Interviewer: A lone cysteine sits in a loop at this site on the EIIB domain of the glucose-specific PTS component EIIBCA from Corynebacterium glutamicum.

The target reads: MASKLTTTSQHILENLGGPDNITSMTHCATRLRFQVKDQSIVDQQEIDSDPSVLGVVPQGSTGMQVVMGGSVANYYQEILKLDGMKHFA

The starting nanobody, numbered sequentially along its chain, reads: QVQLVESGGGLVQPGGSLRLSCAASGFSISDSAMTWVRQAPGKGPEWIAVILEDGNAFRTDSTKGRFTISRDNAKNTLYLQMTSLKPEDTALYYCAKENENGLDWAYRGPGTQVTVSS

This is the structural model for those sequences.
Amino acid sequence: MASKLTTTSQHILENLGGPDNITSMTHCATRLRFQVKDQSIVDQQEIDSDPSVLGVVPQGSTGMQVVMGGSVANYYQEILKLDGMKHFA
Amino acid sequence: QVQLVESGGGLVQPGGSLRLSCAASGFSISDSAMTWVRQAPGKGPEWIAVILEDGNAFRTDSTKGRFTISRDNAKNTLYLQMTSLKPEDTALYYCAKENENGLDWAYRGPGTQVTVSS
């Protein structure tokens, strides 16, 4: 599989503040949907800088959406494989 | 009951423009993320663009910025403005309401055919 898929998935997770900052993860047709413990440690600009990321949209006080487009399910599954994320499956 | 009805498709020459419409009823389009998808003959569905509840819009890179999603909340209507059309844009275009795990097929329209040909 493409190293870009893994690299982008790791980059997103790291800049969300790592697995310890994530309380839930789902996705819709185009977006990864996270709930986080602390929005203030999320580096939105760094996530948005990835060429595969179309945008980053906070939602309320704890929500963070990462817009990936039509390939979002691939990124969701890849993030689930990362250390600290497997229990969200 | 939720209904979506697309219109505005047709036969157009390469380089031409079309605006597709998606009339929604049974819900307010400002309360949901709305999307355009196309399906060319013999291919799987291809996501084109999404407009979120707050009005932020995002689109696939594959159309090279030629297609723009928008909406008119007063008319409860979603739009896709298509420009610089090419033969590879030939497809059935349909709108859909997003759900948690993807498009909800119960909340899509029947589609409008766009054919780009000399």

How do they meet?

Designer: All structures and binding effects here are computed, with no experimental test behind them. Beside that cysteine, C28, binder E98 touches target A29, hydrogen-bonds to T30 and forms a salt bridge with R31. Binder W47 and F58 cover a largely nonpolar patch around target L54.

Interviewer: What comes of N101→G, G102→S and L103→P in CDR3?

Designer: They are predicted to be harmless but no improvement, so the start remains the running best. G101 makes a backbone hydrogen bond with target H27, position 103 trades target A29 for H27, and binder E100 pairs with target R33. These new contacts bring no net gain.

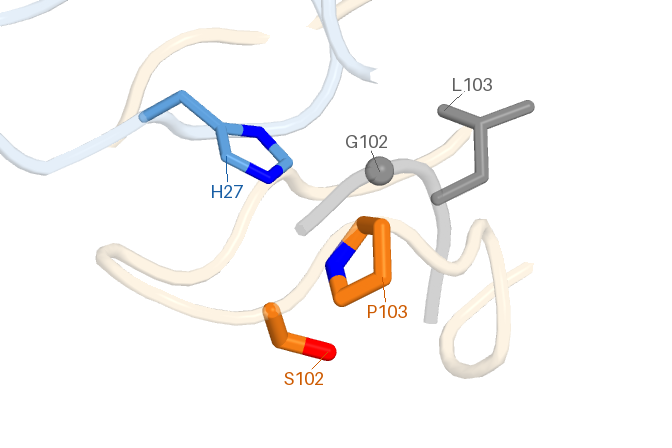
L103→P and G102→S near target H27, with the old binder overlaid on the new pose, old side chains gray, new ones orange and target residues blue. Throughout, dashed lines are the polar contacts of just the one model drawn; the discussion ignores those that don't recur across predictions.

Interviewer: And G102→S with W105→Y?

Designer: The prediction is again neutral, and neither edit is kept. S102 gains a backbone hydrogen bond to target A29, and Y105 rests against that alanine, whereas tryptophan had no stable contact. Why this adds nothing is unclear.

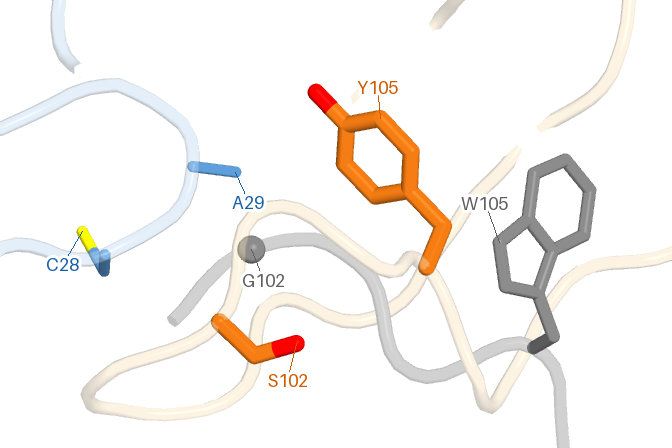
G102→S and W105→Y beside target C28 and A29.

Interviewer: What about A33→W, V50→S and E100→Q, one in each CDR?

Designer: That set is predicted to be very harmful. The original residues only graze the target's H27 to R31 stretch, and the new design cannot be placed reliably. Tryptophan may crowd target R31, but that is conjecture.

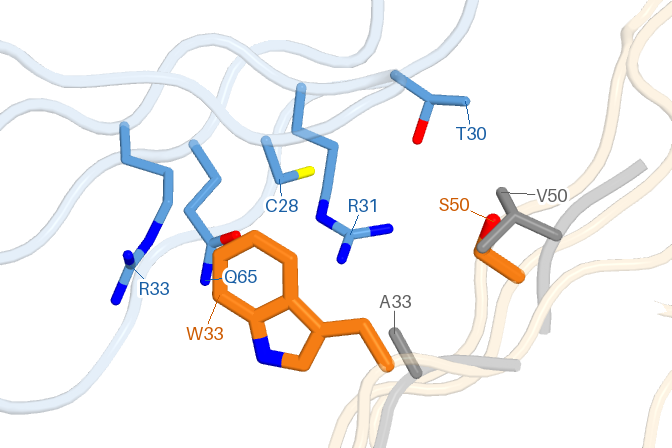
A33→W and V50→S with target C28, T30, R31 and R33.

Interviewer: How about A33→G, G102→N and L103→P?

Designer: These are predicted to be very helpful, and they make the new running best. Proline again shifts contact from target A29 to H27, while G33 and N102 only brush the target. Binder E98 adds a hydrogen bond to the backbone of target T30, and E100 gains a salt bridge with target R33. Perhaps the edits let both glutamates settle better, though none earns credit alone.

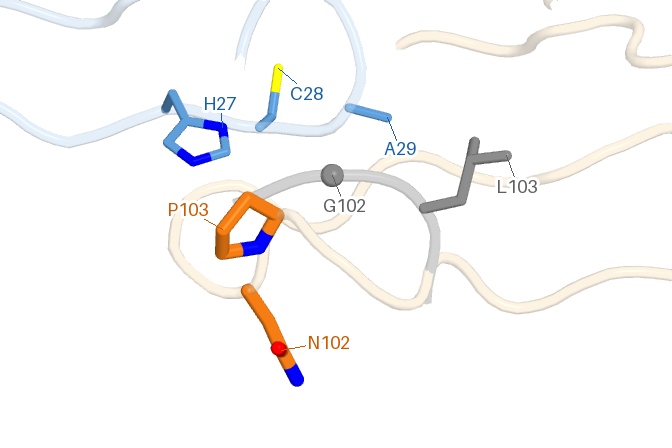
L103→P and G102→N near target H27, C28 and A29, with the old binder overlaid on the new pose.

Interviewer: From there, V50→L, F58→I and E100→D?

Designer: They are predicted to do great harm. Binder F58 spans target L54, G55 and V67, whereas isoleucine reaches only L54, suggesting that this surface suits a broad ring. L50 still meets target T30 and D100 keeps the salt bridge, but binder E98 loses target A29.

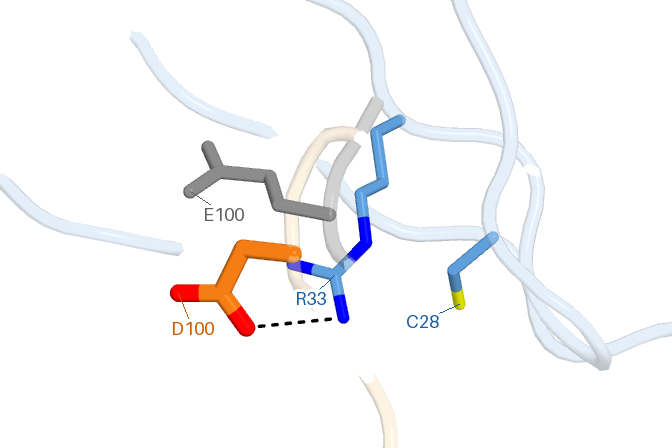
E100→D beside target C28 and R33.

Interviewer: What do D54→N, N101→G and N102→S do?

Designer: They are predicted to be helpful and join the running best. G101 forms a backbone hydrogen bond with target H27, which asparagine only skimmed; binder N54 and S102 remain peripheral. Only G33 and N54 separate this from the first edited design, so the same CDR3 seems to depend on its surroundings.

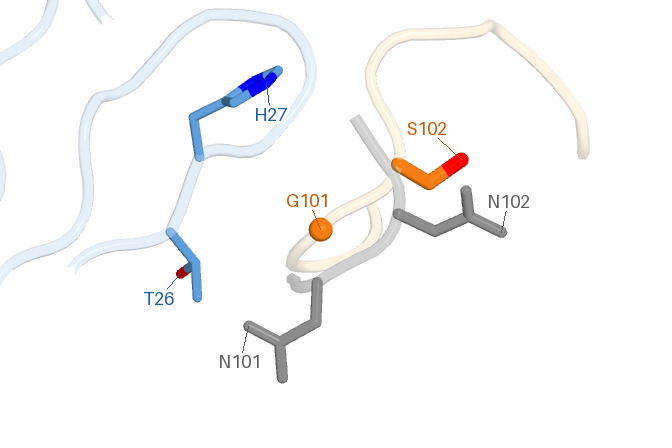
N102→S and N101→G near target T26 and H27.

Interviewer: And G101→W with S102→M?

Designer: This pair is predicted to be harmful. The backbone bond to target H27 disappears, tryptophan scarcely reaches target T26, and methionine finds no lasting partner. Glycine's flexibility may be what lets the backbones approach.

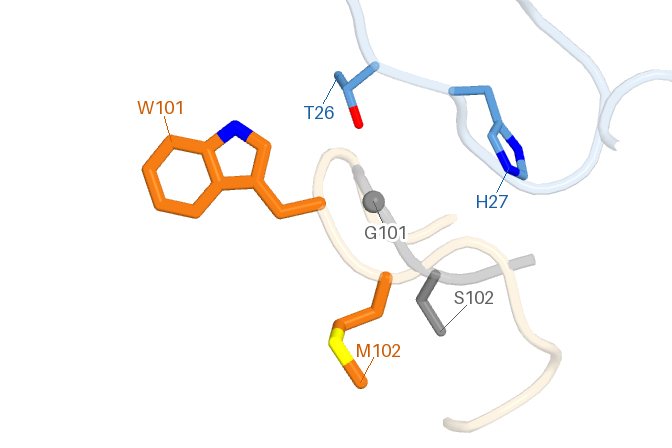
G101→W and S102→M near target T26 and H27.

Interviewer: What about V50→L and F58→N in CDR2?

Designer: They come out as very harmful in the prediction. The old side chains lie against target T30, L54, G55 and V67; the new design has no dependable placement. Polar asparagine plausibly suits that patch poorly, but both designs replacing F58 also carry L50, so the blame cannot be separated.

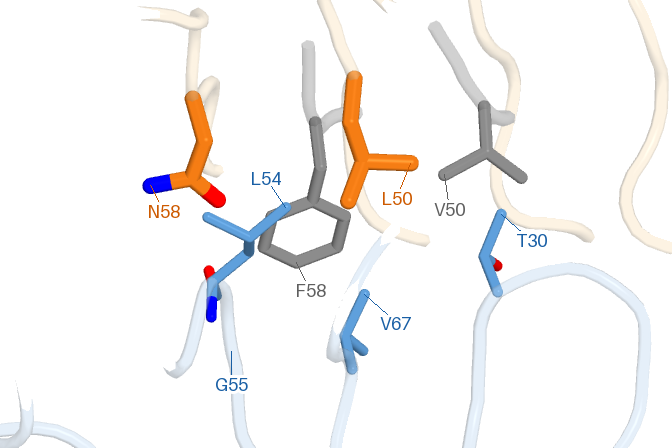
F58→N and V50→L with target T30, L54, G55 and V67.

Interviewer: How do G33→A, S102→D and P103→E fare?

Designer: Together they are predicted to be very harmful. D102 and E103 gain hydrogen bonds to target A29 and H27, respectively. However, binder E98 loses target C28 and its bond to the T30 backbone, and binder E100 no longer lies against target R33. Restoring the methyl at binder position 33 might disturb those glutamates, as might the added charges.

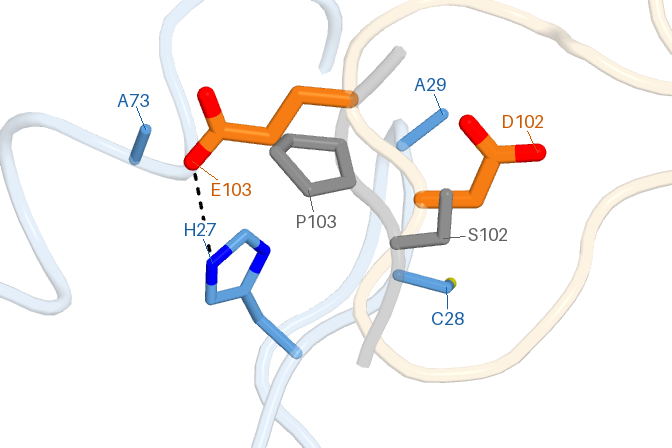
P103→E and S102→D with target H27, C28, A29 and A73.

Interviewer: And R59→Y, S102→V and W105→F?

Designer: These are predicted to be harmless, leaving the running best unchanged. Positions 59 and 102 stay at the fringe, and phenylalanine covers target A29 as tryptophan now does. Binder P103 comes away from target H27 without evident cost.

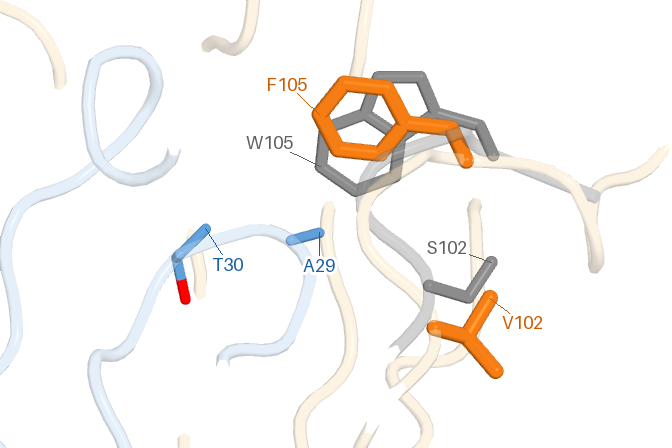
S102→V and W105→F near target A29 and T30.

Interviewer: What happens with E98→V and P103→F?

Designer: A strongly harmful effect is predicted. Valine retains contact with target C28 but cannot make glutamate's hydrogen bonds to T30 or its salt bridge with R31. F103 spreads across target H27, V72, A73 and Y76, yet that apparently cannot replace the polar network.

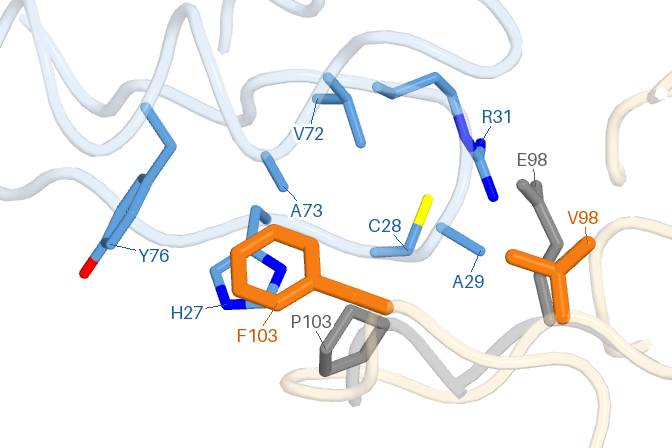
E98→V and P103→F with target H27, C28, R31 and Y76.

Interviewer: What about N99→A with W105→Y?

Designer: The pair is predicted to be helpful and is carried forward. A99 stays at the edge of target H27 and C28, Y105 keeps the contact with target A29, and binder E100 now rests against target T26. The benefit may be indirect, and W105→Y appeared earlier in a neutral design, so tyrosine cannot simply be credited.

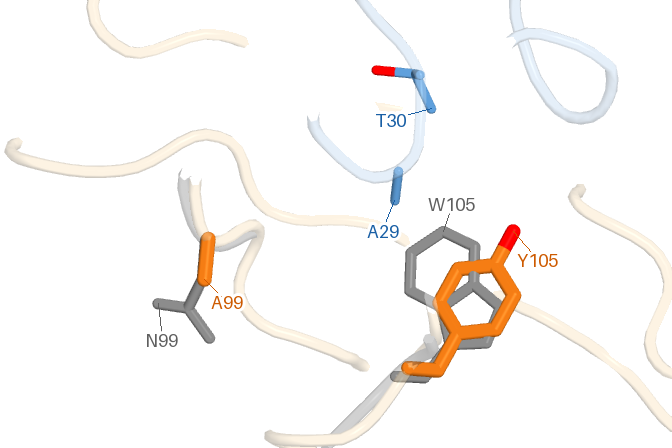
W105→Y and N99→A near target A29 and T30.

Interviewer: And A99→R with E100→D?

Designer: They are predicted to be slightly harmful. Arginine, like alanine, hardly meets the target. Aspartate preserves the hydrogen bond to target T26 and the salt bridge with R33, but the shorter side chain no longer fits closely against T26.

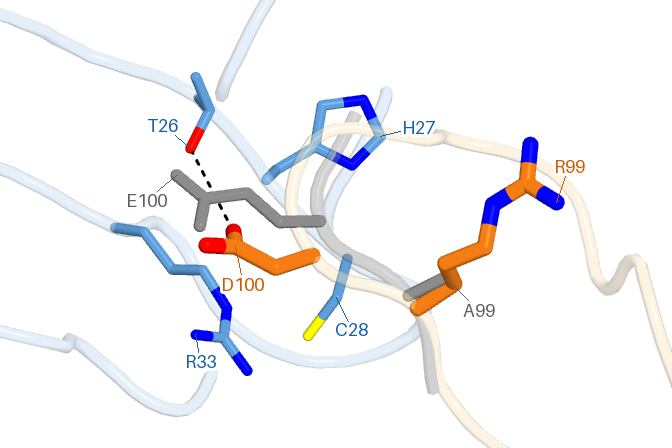
E100→D and A99→R with target T26, H27, C28 and R33.

Interviewer: How about V50→S, E100→R and P103→F?

Designer: These are predicted to be very harmful. No trustworthy arrangement emerges, so only the old contacts offer clues. Arginine puts a positive charge where glutamate paired with target R33, and serine removes nonpolar bulk beside target T30. Binder P103 has no stable contact to lose by now.

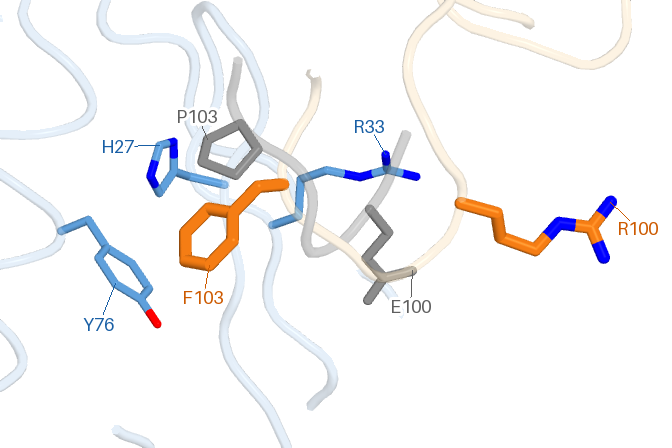
E100→R and P103→F near target H27, R33 and Y76, with the old binder overlaid on the new pose.

Interviewer: And S28→T with E100→D?

Designer: They are predicted to be harmless, and are not kept. Binder position 28 stays out of the interface. D100 retains the polar bonds to target T26 and R33, although binder E53 loses its bridge to R33. Aspartate thus seems tolerable, which points tentatively to A99→R for the earlier slight harm.

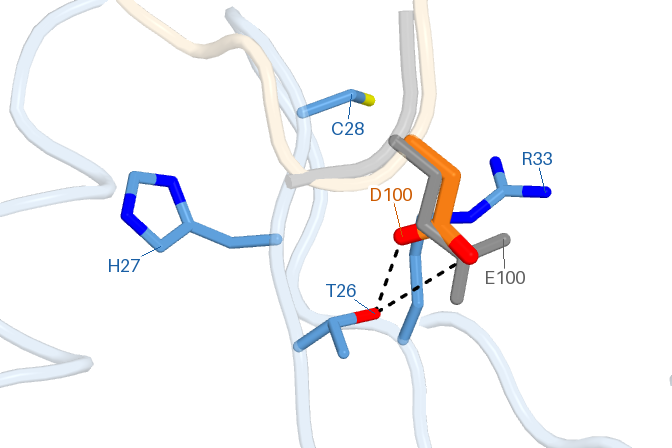
E100→D with target T26, H27, C28 and R33.

Interviewer: Which design is best overall?

Designer: The one carrying A33→G, D54→N, N99→A, N101→G, G102→S, L103→P and W105→Y. It is predicted to be far better than the start, with a confidently modelled interface.

Its sequence is: QVQLVESGGGLVQPGGSLRLSCAASGFSISDSGMTWVRQAPGKGPEWIAVILENGNAFRTDSTKGRFTISRDNAKNTLYLQMTSLKPEDTALYYCAKEAEGSPDYAYRGPGTQVTVSS

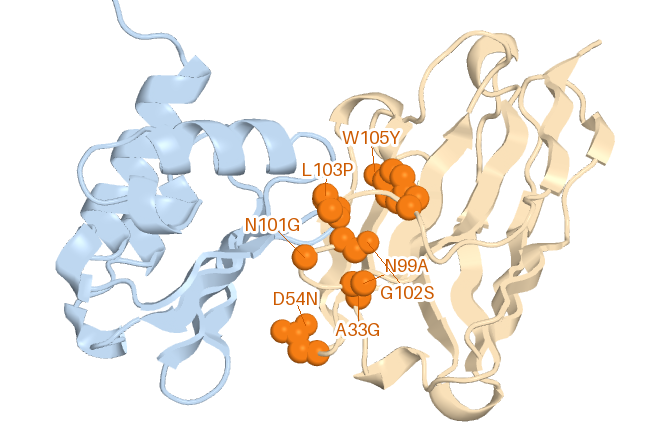
The final complex, with the target pale blue, the binder pale orange and side chains that differ from the start as orange spheres.

Interviewer: So what does this target want from a binder?

Designer: The predictions favor acidic side chains facing its arginines: E98 for target R31 and the neighboring T30, glutamate or aspartate at 100 for target R33 and T26, and E53 bridging both arginines. They also favor aromatic W47 and F58 over the patch around target L54, with nonpolar V50 and L52 against target T30 and R31. Glycine at 101 suits backbone pairing with target H27, an aromatic ring at 105 covers target A29, and glycine at 33 appears in every improved design.

They disfavor designs that remove the negative charge at 98 or 100, put tryptophan at 33 or 101, or replace V50 and F58, though each of those edits comes bundled with others. Extra contacts at 102 and 103 are not expected to make up for weakening the network around binder E98.